# Side-chain replacements in a minibinder against L-ectoine synthase

A loop proline, flanked by two glycines, marks the site considered here on L-ectoine synthase from an unclassified Marinobacter. Around it lie charged strand residues, a short helix and neighbouring loops. The target sequence may represent one domain of the protein.

Target: MIVKTVDEFRLTDRKIDGPGWESIRMLLAKDQFGFSFHFSTMAPGQTLNLWYKNHLEACFCIKGSGTIRCLDSGVEKAIKPGTLYALDQHDRHQIEVHEEMVALCVFNPALSGNEVHDKDGSYELTTEQP

Starting binder: QQNKMQKMMARLERRFKRNMARLEKMMEKAKGQKGQKGQGEEEEEEVLQMSEEFFQEMMARQMKRYQQDMALLMKLASQ

This is the structural model for those sequences.
Amino acid sequence: MIVKTVDEFRLTDRKIDGPGWESIRMLLAKDQFGFSFHFSTMAPGQTLNLWYKNHLEACFCIKGSGTIRCLDSGVEKAIKPGTLYALDQHDRHQIEVHEEMVALCVFNPALSGNEVHDKDGSYELTTEQP
Amino acid sequence: QQNKMQKMMARLERRFKRNMARLEKMMEKAKGQKGQKGQGEEEEEEVLQMSEEFFQEMMARQMKRYQQDMALLMKLASQ
């Protein structure tokens, strides 16, 4: 049984930082849940281009606001607290952050914990199954 | 116990320095690109989303987070 606060994780190497975002990766492939579970924060004043080629992602917004756009279809939706967005087709998408967003994000398959977005906005698949 | 706290403090400091160095590099790249663009016509949007100002704000945010993390660590160590 694992019971830890996000603040406890924040002090560990499970916190990964990008130039305008941070990801506190509370559960990873090594924890053997079959998915990884992240507490993600995205700074305002930026637009993120993202395409998770190797993972299905579902995110639930708990704070802040933004706009998500599907880059292939042009569909555009608001993100606010209580919004779920799920990239069930490995959707290439863009997120414009209006107010600092906090989201809980699930990845399947799980991340190893060292991934950062590449230039396409993707995480590489680990070479071995979890 | 003091060794554990010192190791955690060192980790936070290394993370902070690494993050700041990355932001400084990206800010210098944005400054160089802005200099080129600002020379001709003001094509206002292509630099501003990842502008020098954005990176300055991200560096300020990193400082605040570092101070919060250190305060949290000291609070936990006093228990």

The binder has 79 residues and meets the target with two helices. Each step applies one or more replacements to the best design so far. All structures, and all verdicts on whether binding improves, declines or holds, come from computation rather than experiment.

## Helix 2 and the target loop around Ala43

Step 1 makes E57R, replacing a glutamate that has no steady contact with the target. Predicted affinity is higher, and the replacement is kept. Arg57 only grazes target Pro44 and Gly45, but binder Arg22 now rests against target Gly18, and binder Arg61 gains a salt bridge to target Glu22. The benefit may therefore be indirect.

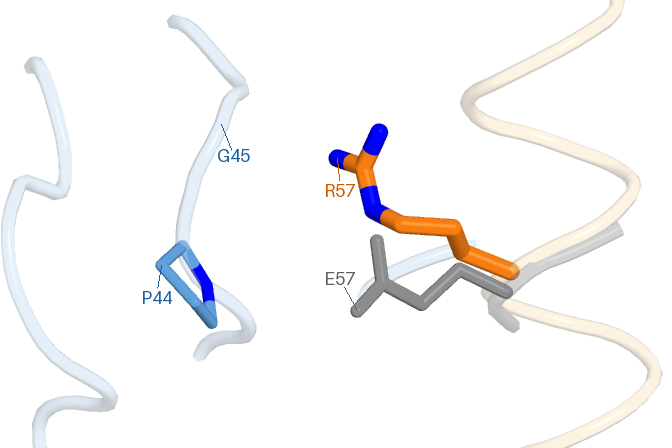
E57R beside target Pro44 and Gly45, with the old side chain in gray, the new one in orange and target residues in blue. Each close-up shows one of several predicted models, with close polar atoms joined by dashes; the discussion ignores those that don't recur across predictions.

Step 2 tries F55W+M58Y+R61K. Phe55 brushes target Pro19, Met58 lies on target Gly20 and Ala43, and Arg61 touches target Ala43 while pairing with Glu22 and Glu100. The modelled interaction gets weaker, and the set is dropped. Trp55 rests on target Pro19 and Tyr58 adds a hydrogen bond to the backbone of target Trp21, but Lys61 retains only the Glu100 bridge. The binder shifts, pulling its Leu23 off target Pro19 and its Phe54 off target Gly45 and Gln46. These losses plausibly outweigh the gains.

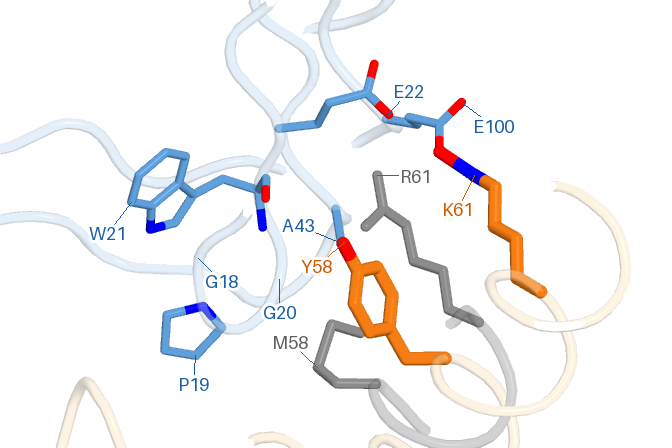
M58Y and R61K near target Gly20, Trp21, Glu22, Ala43 and Glu100.

## Helix 1 and the target segment from Arg10 to Asp17

Step 3 combines M5F+R15S+E45A. Of the old residues, only Arg15 engages the target, hydrogen-bonding to the backbone of its Arg10 and Thr12 and lying against its like-charged Lys15. The variant comes out behind in the prediction and is discarded. In a shifted pose, Ser15 hydrogen-bonds to target Asp17, binder Arg22 loses its hold on target Asp17 and Gly18, and Phe5 and Ala45 make no lasting contact.

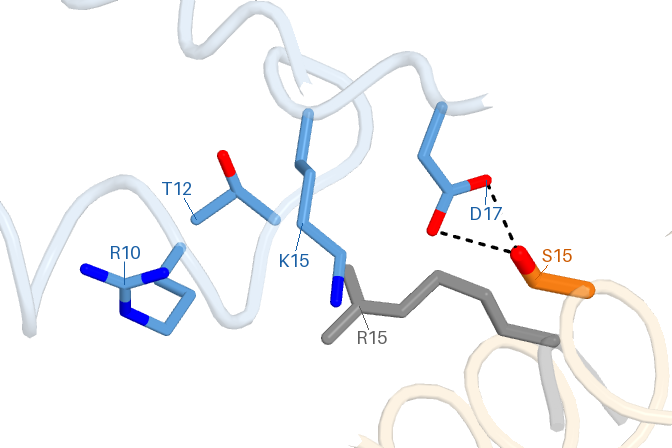
R15S with target Arg10, Thr12, Lys15 and Asp17.

Step 4 makes R15S alone, removing the same arginine from the target backbone. This is predicted to be harmful, so Arg15 stays. Ser15 again bonds to target Asp17 and the pose again moves, now separating binder Met26 from target Pro19 and binder Arg61 from target Glu22. In this design serine is enough to cause a loss, perhaps because the long arginine helps position the binder.

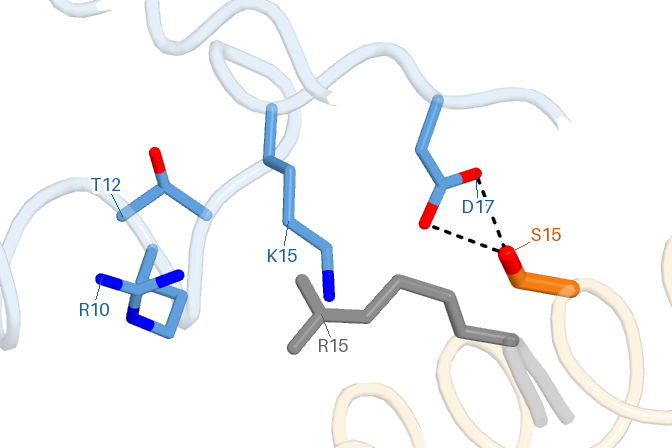
R15S as a single replacement, among target Arg10, Thr12, Lys15 and Asp17.

Step 5 introduces R11E+R15Y+F55W. Arg11 rests on target Thr12, Arg15 holds the target backbone, and Phe55 skims target Pro19. By the model, the variant is far less likely to bind, and it is rejected. It cannot be placed reliably on the target, so no contacts are available to explain the loss.

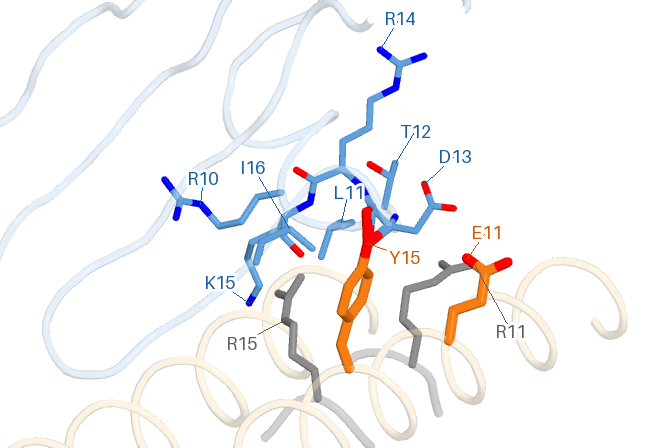
R15Y and R11E beside the target stretch from Arg10 to Ile16.

## The target surface around Gly20 and Trp21

Step 6 makes N19V+R61W+R65K. Asn19 touches and hydrogen-bonds to target Asp17. Both arginines pair with target Glu22 and Glu100, and Arg61 also contacts target Ala43. The modelled interaction gets stronger, and all three replacements are carried forward.

Val19 lies along target Asp17, Gly18 and Pro19. Trp61 covers target Gly20, Trp21, Thr41 and Ala43 and hydrogen-bonds to Glu100, with which binder Lys65 keeps a salt bridge. As the pose adjusts, binder Arg15 pairs with target Asp17, and binder Gln62 bonds to the backbone of target Gly18. Small target residues probably leave room for a broad indole ring that can also donate a hydrogen bond, although no replacement's share is isolated.

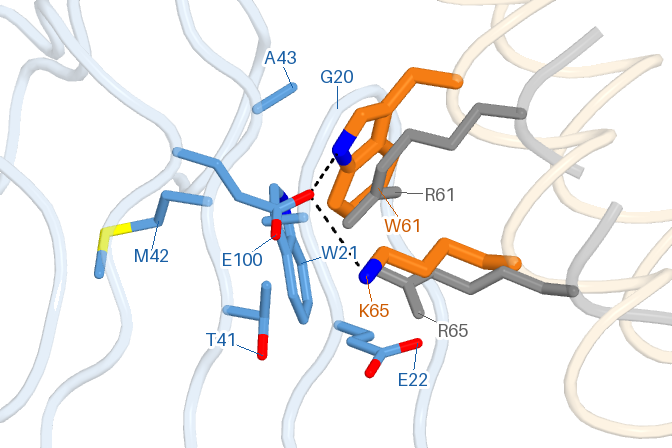
R61W and R65K against target Gly20, Trp21, Glu22, Thr41, Ala43 and Glu100.

Step 7 tests V47N+M50I+W61V. Val47 has no steady partner, Met50 touches target Pro130, and Trp61 covers the patch just described. Predicted affinity is much lower, and the set is dropped. No dependable pose emerges. Valine's inability to span the tryptophan's patch is a plausible cause, but the other replacements may contribute.

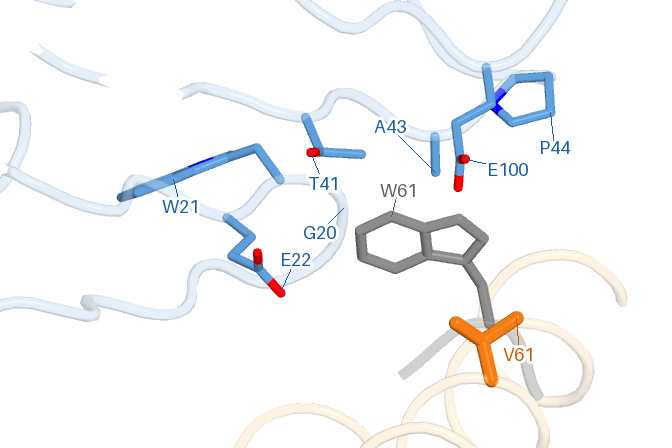
W61V near target Gly20, Trp21, Thr41, Ala43 and Glu100.

## The target's short helix and the strand carrying Asp17

Step 8 applies R15L+R22Y+Q62V. Arg15 has its backbone bonds and its bridge to target Asp17, Arg22 lies on target Pro19, and Gln62 bonds to target Gly18. The prediction puts this variant behind, and it is not kept. Tyr22 preserves the proline contact, but Leu15 merely grazes target Lys15 and Asp17, and Val62 hardly reaches target Gly20. Neither aliphatic side chain can hydrogen-bond, which may explain the decline despite new bonds from binder Arg11 to the target backbone.

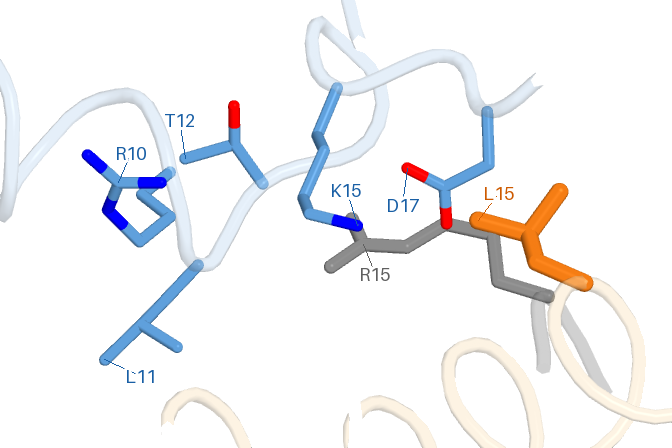
R15L with target Arg10, Leu11, Thr12, Lys15 and Asp17.

Step 9 makes R15E+V47A+R57F, changing the same Arg15, the unengaged Val47, and Arg57, which skims target Gly45. The combination is predicted to be harmful and is set aside. Phe57 settles on target Pro44, but Glu15 sits close to target Asp17, and binder Lys65 loses its bridge to target Glu100. Repulsion between the neighbouring carboxylates is a likely contributor.

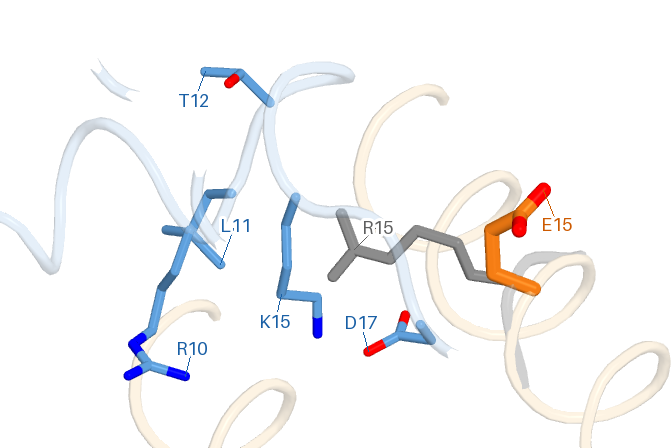
R15E beside target Arg10, Thr12, Lys15 and Asp17.

Step 10 tries R15W+F54H+L72K. Besides Arg15 with its polar contacts, it replaces Phe54, which lies on target Gln46, Leu125 and Thr127, and Leu72, which lies on target Asp7, Arg10 and Leu11. The modelled interaction gets much weaker, and nothing is kept. In a shifted pose, Trp15 meets target Ile16, while His54 retains target Gln46 and bonds to the Gly45 backbone. Lys72 pairs with target Asp7 but approaches the positive Arg10 and leaves Leu11. Lost nonpolar packing and charge repulsion may both matter.

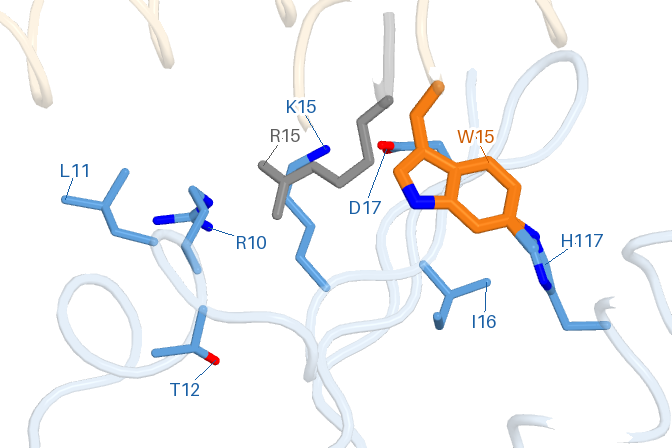
R15W near target Arg10, Thr12, Lys15, Ile16 and Asp17.

Step 11 introduces L12M+F54M+L72N. Leu12 touches target Leu11, and Phe54 and Leu72 start from the same contacts as before. This variant falls far behind in the prediction and is discarded. Met12 still reaches target Leu11, whereas Met54 only brushes target Gly45 and Asn72 only brushes target Asp7 and Arg10. Poorer packing at binder positions 54 and 72 is the likely reason, though their effects cannot be separated.

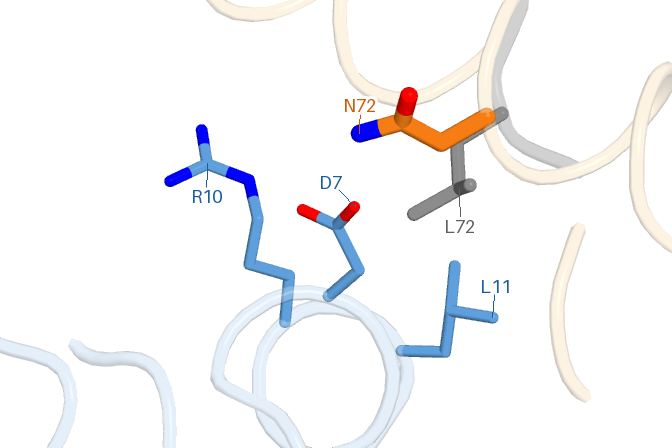
L72N opposite target Asp7, Arg10 and Leu11.

Step 12 makes M8L+V47K+L72Y. Met8 rests on target Leu11, Val47 has no partner, and Leu72 faces the short target helix. Predicted affinity is about the same, and the best design so far stands. Leu8 keeps the Leu11 contact, Lys47 remains free, and Tyr72 lies on target Asp7, Glu8 and Leu11. An aromatic ring apparently can supply the packing that leucine provides here.

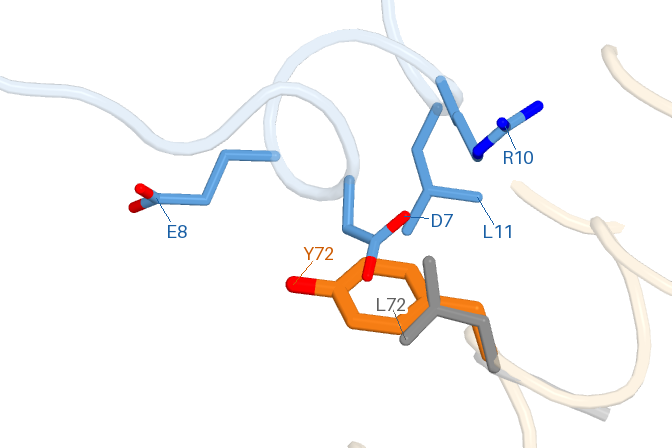
L72Y opposite target Asp7, Glu8, Arg10 and Leu11.

Step 13 combines R15S+M27E+M50Q. Arg15 holds the target backbone and Asp17 while lying against target Lys15, Met27 has no steady contact, and Met50 touches target Pro130. The variant comes out ahead in the prediction, and all three replacements are adopted. Ser15 hydrogen-bonds to target Asp17, and neither Glu27 nor Gln50 engages the target. Binder Met58 gains target Gln46, and binder Lys65 switches from target Glu100 to Glu22, close to Arg10.

The contrast with step 4 suggests that context matters. The replacements from step 6 may make the arginine dispensable, or exchanging the methionines for polar residues may offset its loss. The contacts do not settle the question.

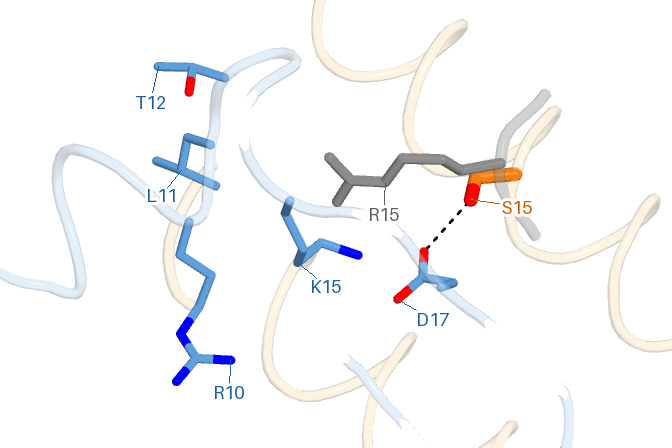
R15S among target Arg10, Leu11, Thr12, Lys15 and Asp17.

## The rim of the interface and beyond

Step 14 tests M8N+R22Q+S51T. Met8 now only skims target Leu11, Arg22 lies on target Pro19, and Ser51 has no partner. The set is predicted to be harmless but is not adopted. Asn8 and Gln22 lightly touch the same target residues, and binder Trp61 loses target Thr41, suggesting some tolerance for looser packing here.

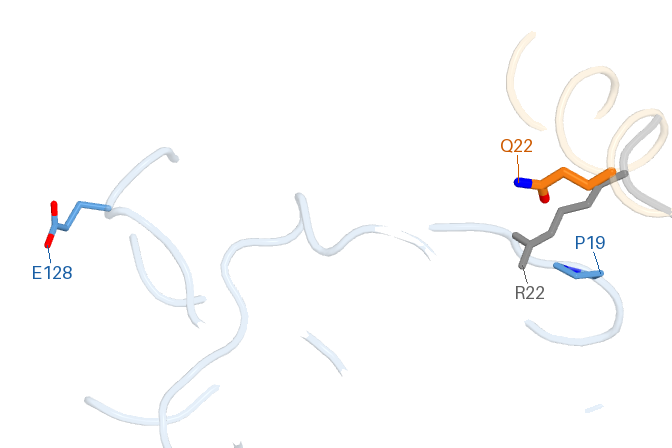
R22Q near target Pro19 and Glu128.

Step 5's helix, helix 1, is also the site of step 15, G32A, at a glycine with no steady target contact. The modelled interaction is essentially unchanged, and glycine stays. Ala32 is equally unengaged, and alanine's greater preference for helices brings no evident benefit.

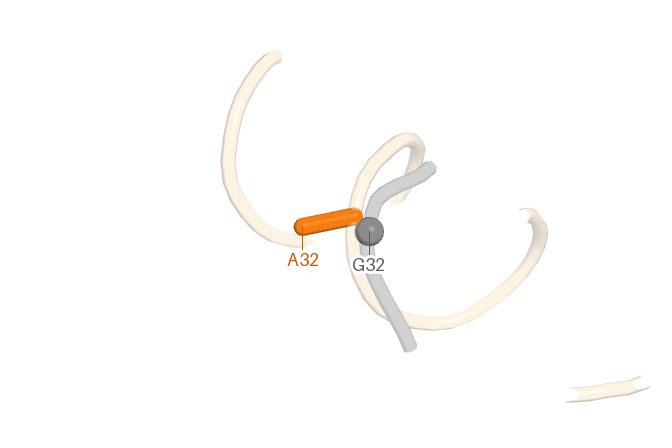
G32A, with no target residue near enough to draw.

Step 16 applies M8N+A30Q+L73N. Met8 and Leu73 each graze target Leu11, while Ala30 has no partner. Predicted affinity is far lower, and the variant is rejected. It has no reliable pose, and the faint original contacts do not explain so large a loss. Because M8N is tolerated in step 14, suspicion falls on the other replacements or the combination. Asparagine in place of Leu73 might, for example, disturb the binder's own helix packing.

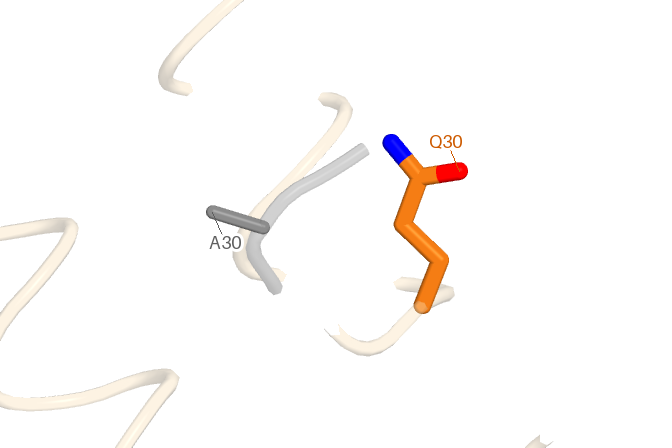
A30Q, with the variant laid onto the earlier design's pose and no target residue near enough to draw.

Step 17 makes E41P, replacing a helix 2 glutamate that does not engage the target. By the model, the variant is about as likely to bind, and glutamate is retained. Pro41 also makes no steady contact. Proline often disrupts helices, but may be tolerated here because it directly follows the binder's glycine-rich connector.

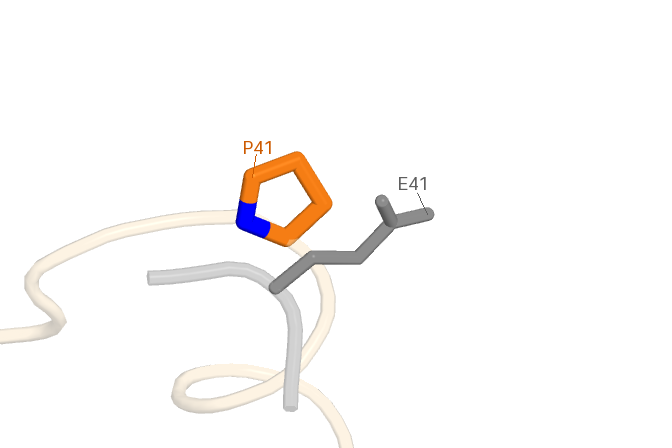
E41P, with no target residue within drawing range.

## The complete interface

The best design overall comes from step 13 and is far ahead of the starting binder in the prediction, with a confidently modelled interface. It carries R15S+N19V+M27E+M50Q+E57R+R61W+R65K.

Final binder: QQNKMQKMMARLERSFKRVMARLEKMEEKAKGQKGQKGQGEEEEEEVLQQSEEFFQRMMAWQMKKYQQDMALLMKLASQ

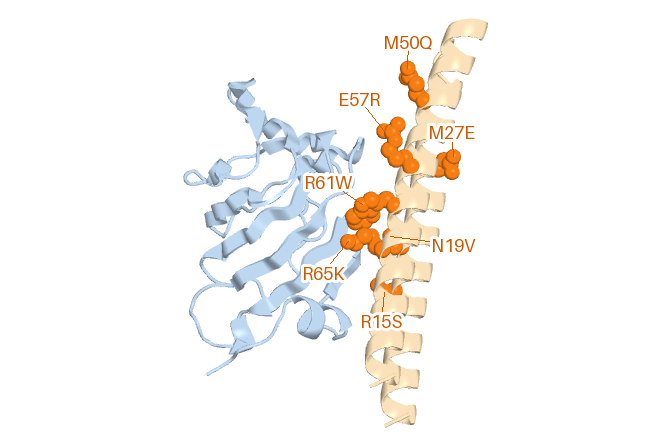
The final complex, with the target in pale blue, the binder in pale orange and side chains that differ from the start as orange spheres.

On helix 1, the predictions favor packing around the target's Gly18 and Pro19, supplied by binder Val19, Arg22, Leu23 and Met26. Binder position 15 suits a hydrogen-bond donor, either arginine reaching the target backbone or, in the final context, serine meeting target Asp17.

On helix 2, they favor a broad aromatic residue at position 61, over target Gly20, Trp21, Thr41 and Ala43. Beside it, binder Gln62 bonds to the target's glycine backbone, a positive residue at 65 pairs with target Glu22 or Glu100, and binder Asp69 pairs with target Arg10 and Lys15. Binder Phe54 and Met58 provide nonpolar surface near target Gln46, and leucine or tyrosine at 72 covers target Leu11.

The choices to avoid are inferred mostly from combined replacements. The predictions disfavor acidic or bulky hydrophobic residues at binder position 15, valine or lysine at 61, the loss of Phe54 together with a polar residue at 72, and possibly asparagine at 73.